The target is an asymmetrical bis(5'-nucleosyl)-tetraphosphatase from Acidiplasma. The site centres on a β-strand and a neighbouring helix, and an 88-residue minibinder pairs its first strand with that strand. All structures and changes in binding below come from computation, not measurement.

Target sequence: MELNEYSYGIILYKKNSSLKFLLLKRSEGWLDFPKGHIEKNETEIEAAIRETFEETGIKINPDDIDRKFSYSMCYKFQRGNDMVIKHVTMFLSEINDDASIRISAEHSGYMWLDYNDCMKNLSHENQREMIKNVYEYLNTRK

Starting binder: QKAPFLSVSLSVNADGSLRVYVGDDEFEFDDEDELLEHVEEMIESGGSPDYIDLLLRVIERRGKHSSSSFQKRYESLKKMLEEKMRQQ

Each trial modifies the baseline, meaning the best design so far.

## Trial 1: A3N+V8A+D53E

Binder Ala3 has no steady contact, Val8 pairs its backbone with target Cys74, and Asp53 forms a salt bridge with target Lys76. The variant is predicted to associate less readily than the baseline and is dropped.

Asn3 grazes target His124 and Ala8 keeps the pairing. Glu53 keeps the bridge but sits near target Glu2, so repulsion may contribute.

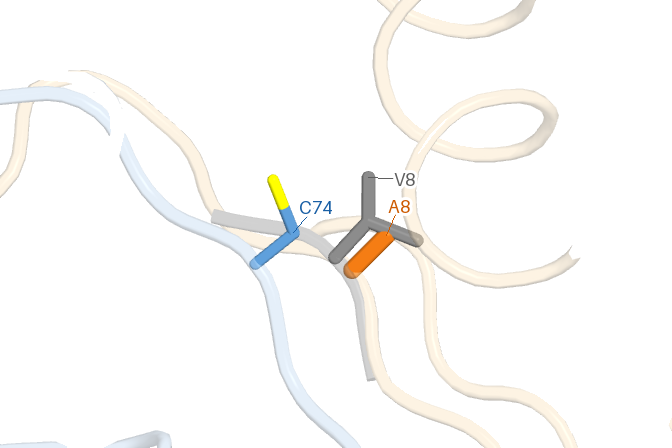
V8A beside target Cys74, with the old side chain gray, the new one orange and the target's residues blue. Here and below, any dashes link polar atoms that lie close in one sampled model; the discussion ignores those that don't recur across predictions.

## Trial 2: S9T+R19S

Binder Ser9 packs on target Tyr71, while Arg19 hydrogen-bonds to target Asn133 and forms a salt bridge with Glu136. With these replacements, predicted affinity decreases, and the baseline stays.

The variant has no reliable docked structure. Losing the arginine's interactions or crowding position 9 could be responsible.

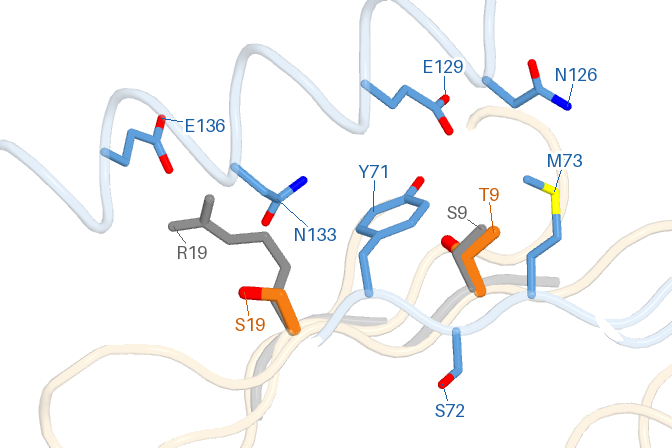
S9T+R19S with target Tyr71, Met73, Asn133 and Glu136.

## Trial 3: D24S

Binder Asp24 lies in a loop near two like charges, target Glu125 and Glu129. The binder bearing D24S is predicted to engage the target more tightly and becomes the baseline.

Ser24 only brushes those glutamates, so relief of repulsion is a plausible explanation. Binder Pro4 also gains packing on target His124, and Phe5 pairs its backbone with target Lys76.

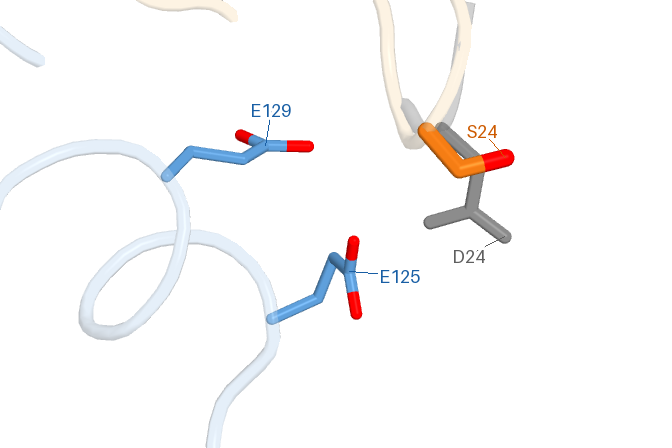
D24S with target Glu125 and Glu129.

## Trial 4: Y21F+S24T+R61Y

Binder Tyr21 packs on target Tyr71, Glu129 and Asn133, hydrogen-bonding to the last, and Ser24 skims the glutamates. Binder Arg61 packs on target Tyr6, hydrogen-bonds to Tyr8 and forms a salt bridge with Glu44. Modelled association is weaker, so the variant is set aside.

Phe21 retains only the Glu129 packing, and Thr24 changes little. Tyr61 reaches the arginine's partners but offers Glu44 only a neutral hydrogen bond. The missing charge may matter, though it isn't tested alone.

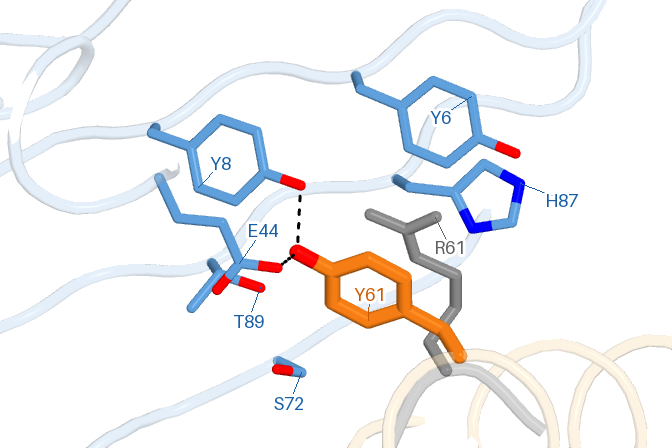
R61Y with target Tyr6, Tyr8 and Glu44.

## Trial 5: N13P+R61V

Binder Asn13 lightly touches target Asn133, and Arg61 contacts target Tyr6, Tyr8 and Glu44. Computed affinity falls, leaving the baseline unchanged.

Pro13 has no steady contact, and Val61 only grazes target His87 and Thr89. Losing the salt bridge is again a candidate, but proline also lacks a backbone NH and could disturb the strand.

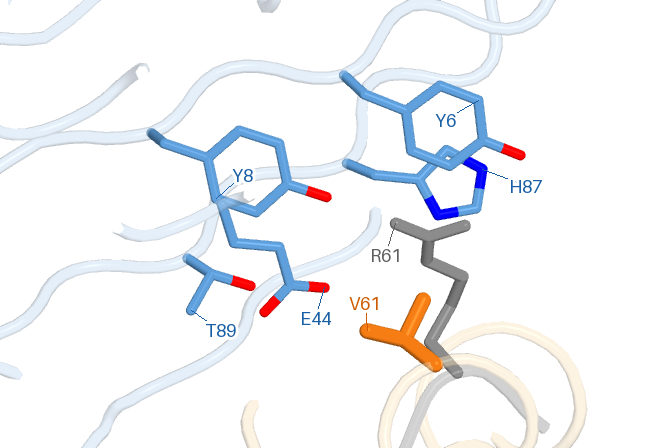
R61V with target Tyr6, Tyr8, Glu44, His87 and Thr89.

## Trial 6: Q1E+Y21L+S24D

Binder Gln1 packs on target Trp30, Tyr21 on target Tyr71, Glu129 and Asn133, and Ser24 skims the glutamates. This binder is expected to engage about as tightly as the baseline, which stays.

Binder Glu1 and Asp24 make no steady contact, and Leu21 keeps only Glu129. New packing of binder Ala14 on target Thr140 and Arg141 may compensate. Aspartate at 24 apparently need not be costly when it stays clear of the glutamates.

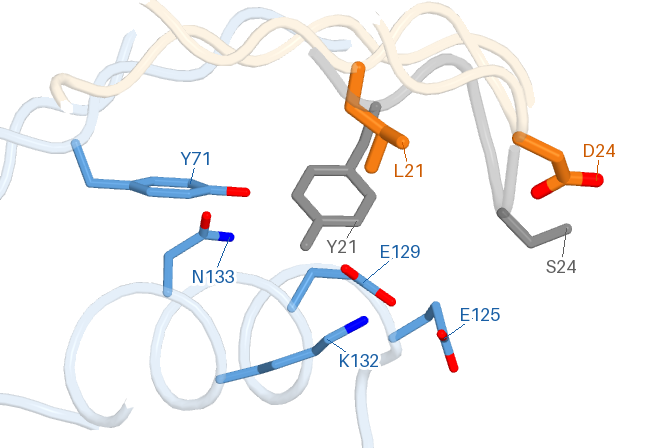
Y21L+S24D with target Tyr71, Glu125, Glu129 and Asn133.

## Trial 7: G23R+V58Y

Binder Gly23 grazes target Glu129, and Val58, in the second helix, packs on target Ser72, Met73 and Cys74. The variant is predicted to associate far less readily and is discarded.

No dependable pose emerges. Tyrosine may be too large for the space against the target strand, or the loop may need glycine's flexibility.

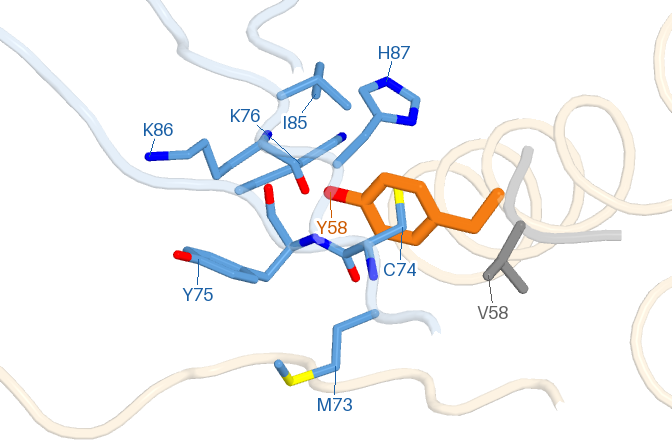
V58Y laid onto the baseline's pose, with target Met73, Cys74, Ile85 and His87.

## Trial 8: N13F+V58I

Binder Asn13 makes only glancing contact with target Asn133, while Val58 rests on target Ser72, Met73 and Cys74. Predicted affinity increases, and both replacements are carried forward.

Phe13 packs on target Phe69, Asn133, Tyr137 and Arg141, a partly aromatic patch that should suit a ring. Ile58 keeps valine's partners and may fill the space better with its extra carbon. Their shares can't be separated.

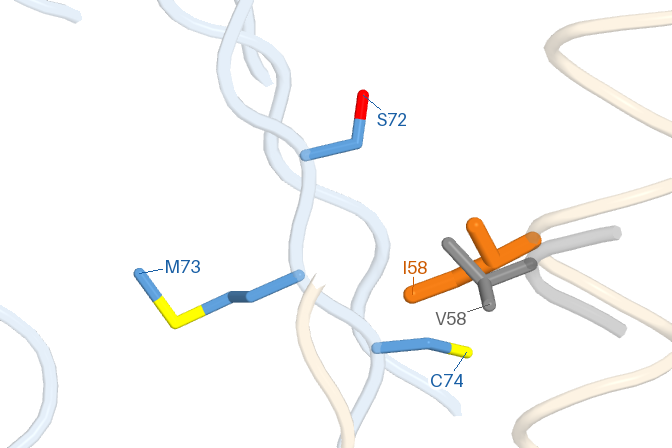
V58I with target Ser72, Met73 and Cys74.

## Trial 9: F5I+S9G+A14G

Binder Phe5 packs on target Phe77, and Ser9 hydrogen-bonds to target Tyr71 and packs on it and Met73. Binder Ala14 contacts target Lys68 through packing and a backbone hydrogen bond. Modelled engagement is tighter, making this the new baseline.

Ile5 pairs its backbone with target Lys76 and packs on Phe77 and Met83. Gly9 makes only light contact, and Gly14 keeps the backbone bond. Isoleucine's preference for strands may help, as may reduced bulk at position 9.

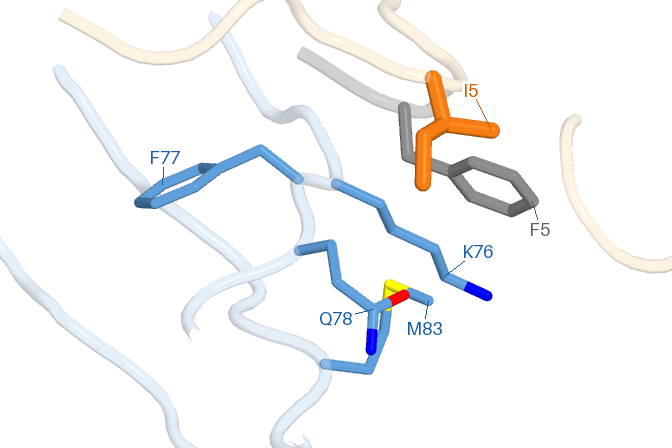
F5I with target Lys76, Phe77 and Met83.

## Trial 10: V8Y+G9T

Binder Val8 pairs with and packs on target Cys74, while Gly9 skims target Tyr71, Ser72 and Met73. The variant is computed to associate far less readily and is dropped.

Tyr8 keeps the pairing but loses the packing. Thr9 hydrogen-bonds to Tyr71 and packs on it and Met73, yet binder Ser7 loses its hydrogen bond to target Asn126. Added bulk may shift the strand, outweighing the new contacts.

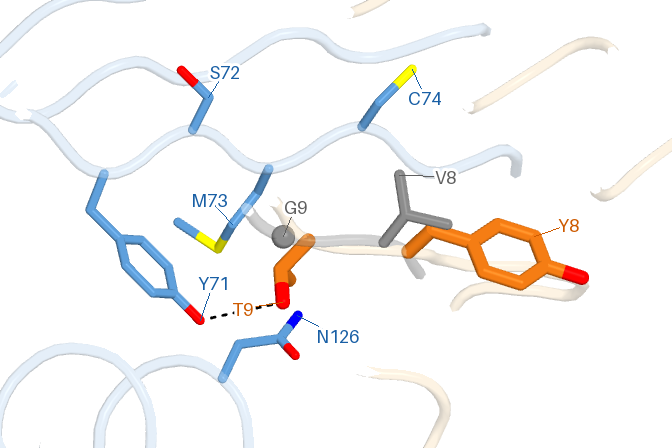
V8Y+G9T with target Tyr71, Met73, Cys74 and Asn126.

## Trial 11: K2P+I52L

Binder Lys2 packs on target Phe77, and Ile52 has no steady target contact. Predicted affinity holds, so neither replacement is adopted here.

Pro2 also packs on Phe77, and Leu52 stays off the interface. The lysine's charge seems dispensable.

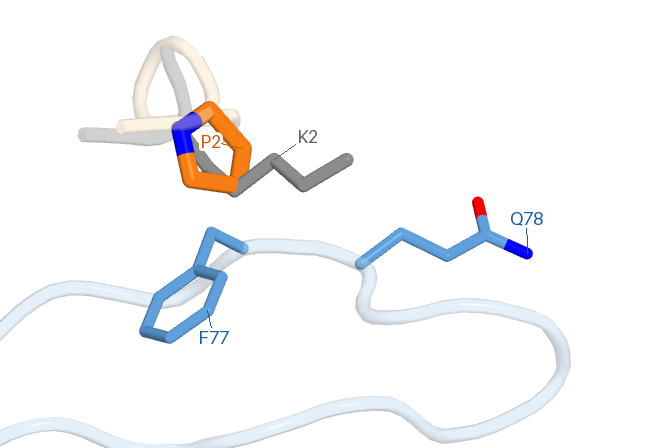
K2P with target Phe77 and Gln78.

## Trial 12: Q1P+E28K+R57M

Binder Gln1 packs on target Trp30 and His124, and Glu28 grazes target Arg141. Binder Arg57 forms a salt bridge with target Glu2, hydrogen-bonds to Asn4 and packs on Cys74, Ile85 and His87. Modelled engagement is about as tight as before, and the baseline stays.

Pro1 keeps the packing, and Lys28 has no steady contact. Met57 loses the polar interactions but keeps the packing, suggesting that a long side chain matters more here than charge.

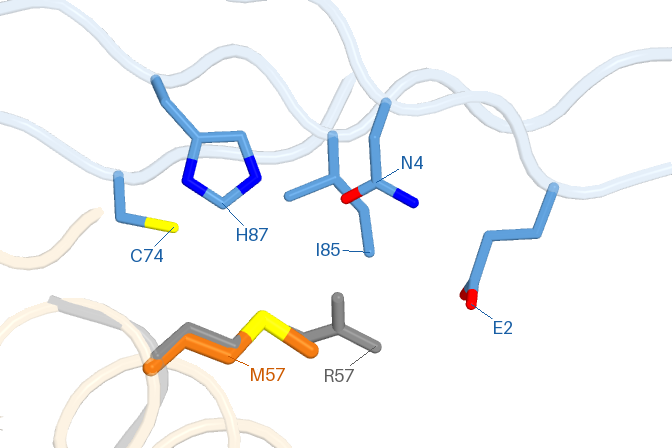
R57M with target Glu2, Asn4, Cys74, Ile85 and His87.

## Trial 13: P4F+L54F

Binder Pro4 packs on target Tyr75 and His124, and Leu54 on target Cys74 and Lys76. Predicted association is much weaker, and the variant is set aside.

Phe4 additionally reaches target Asn126, and Phe54 adds target Tyr75 and Ile85. However, binder Ile5 loses its packing on target Phe77, and Val8 on Cys74. The rings may be pushing the paired strand out of place.

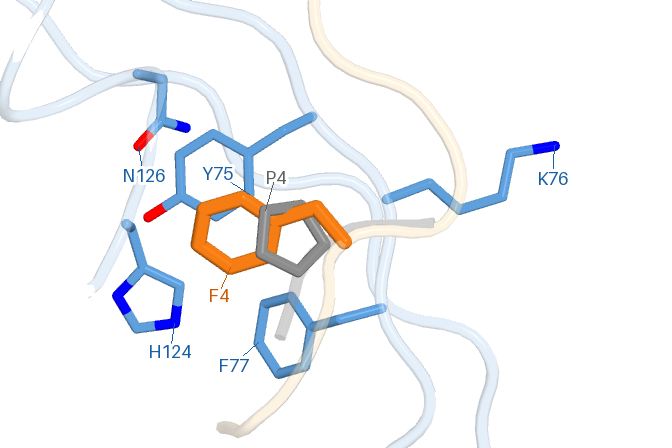
P4F with target Tyr75, His124 and Asn126.

## Trial 14: K2P+S11A

Binder Lys2 rests on target Phe77, while Ser11 packs on target Tyr71 and Asn133 and hydrogen-bonds to the latter. Computed affinity rises, and the pair joins the baseline.

Pro2 and Ala11 keep the packing, but the hydrogen bond disappears. Since K2P changed little alongside I52L, S11A is the likelier contributor, perhaps because a methyl group is cheaper to bury than a hydroxyl.

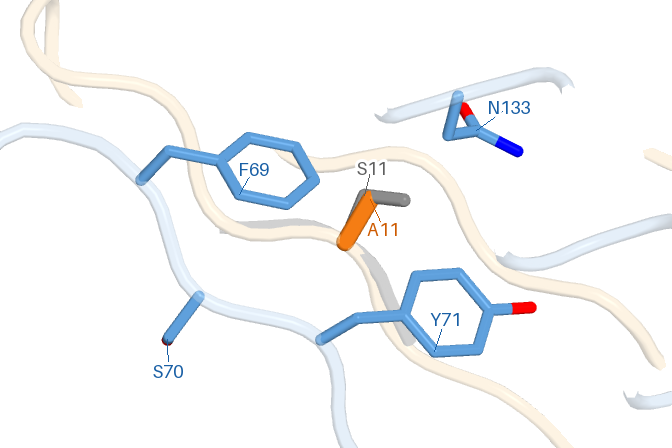
S11A with target Phe69, Ser70, Tyr71 and Asn133.

## Trial 15: G23M+L54Y

Binder Gly23 brushes target Glu129, and Leu54 packs on target Cys74 and Lys76. This binder is expected to engage far less tightly and is discarded.

Met23 finds no steady contact. Tyr54 adds target Tyr75 and Ile85, but binder Arg57 loses its packing on target Cys74 and Ile85, and Ile5 on Phe77. The resemblance to trial 13 suggests that rings crowd position 54, although losing the glycine could also hurt.

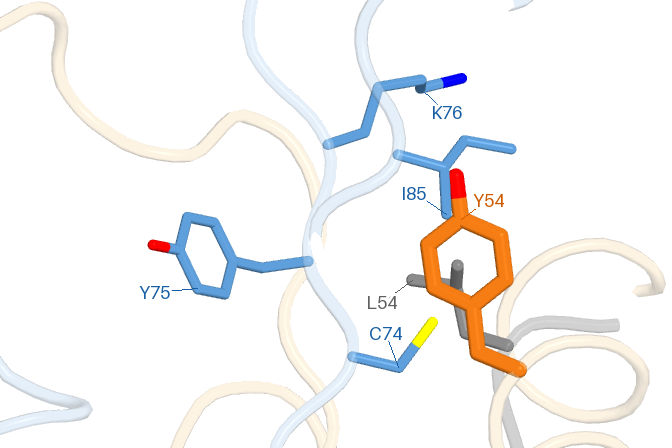
L54Y with target Cys74, Tyr75, Lys76 and Ile85.

## Trial 16: Q1P

Binder Gln1 packs on target Trp30 and His124 and hydrogen-bonds to the histidine. The variant is predicted to associate about as readily as the baseline, which stays.

Pro1 keeps the packing, and binder Pro1 and Pro2 hydrogen-bond to His124 through their backbones, so the glutamine side chain seems replaceable.

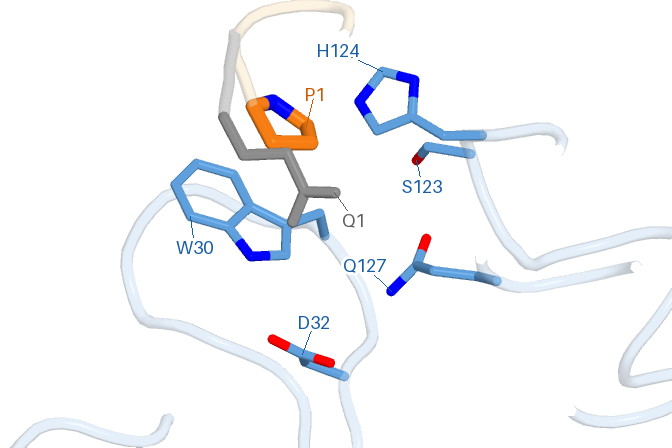
Q1P with target Trp30 and His124.

## What the predictions favor

The best design comes from trial 14 and carries K2P+F5I+S9G+S11A+N13F+A14G+D24S+V58I. Its interface is modelled with confidence, and its predicted binding is far better than the starting binder's.

Final binder: QPAPILSVGLAVFGDGSLRVYVGSDEFEFDDEDELLEHVEEMIESGGSPDYIDLLLRIIERRGKHSSSSFQKRYESLKKMLEEKMRQQ

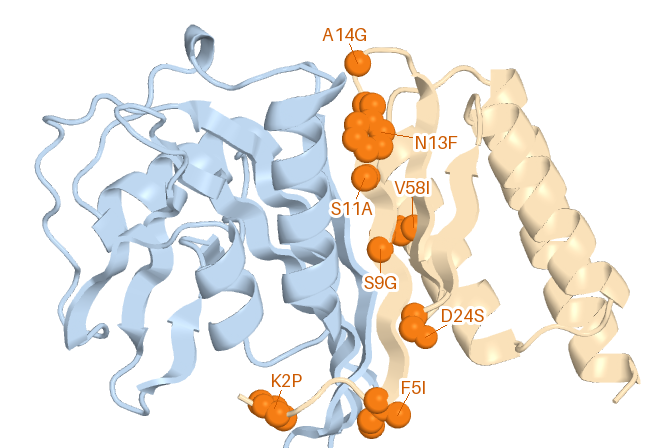
The final complex, with the target pale blue, the binder pale orange and side chains that differ from the start as orange spheres.

Most replacements came in groups, so these preferences are largely inferred. The foundation is backbone pairing between binder positions 5 to 14 and target Lys68 to Lys76. Along that stretch, the predictions favor branched aliphatic residues at 5 and 8, very small ones at 9 and 11, and an aromatic at 13 against target Phe69 and Tyr137.

In the binder's second helix, they favor leucine at 54 and isoleucine at 58 over target Cys74, a long side chain at 57, and arginine at 61 facing target Glu44. Binder Arg19 and Tyr21 supply polar contacts to the target helix, though position 21 shows some tolerance. Position 24 does best small and neutral beside target Glu125 and Glu129.

Avoid aromatic rings at binder positions 4, 8, 54 and 58, and be wary of threonine at 9 or a long side chain in place of Gly23. Extra contacts from a bulky residue tend not to improve predicted binding when its neighbours lose their own packing.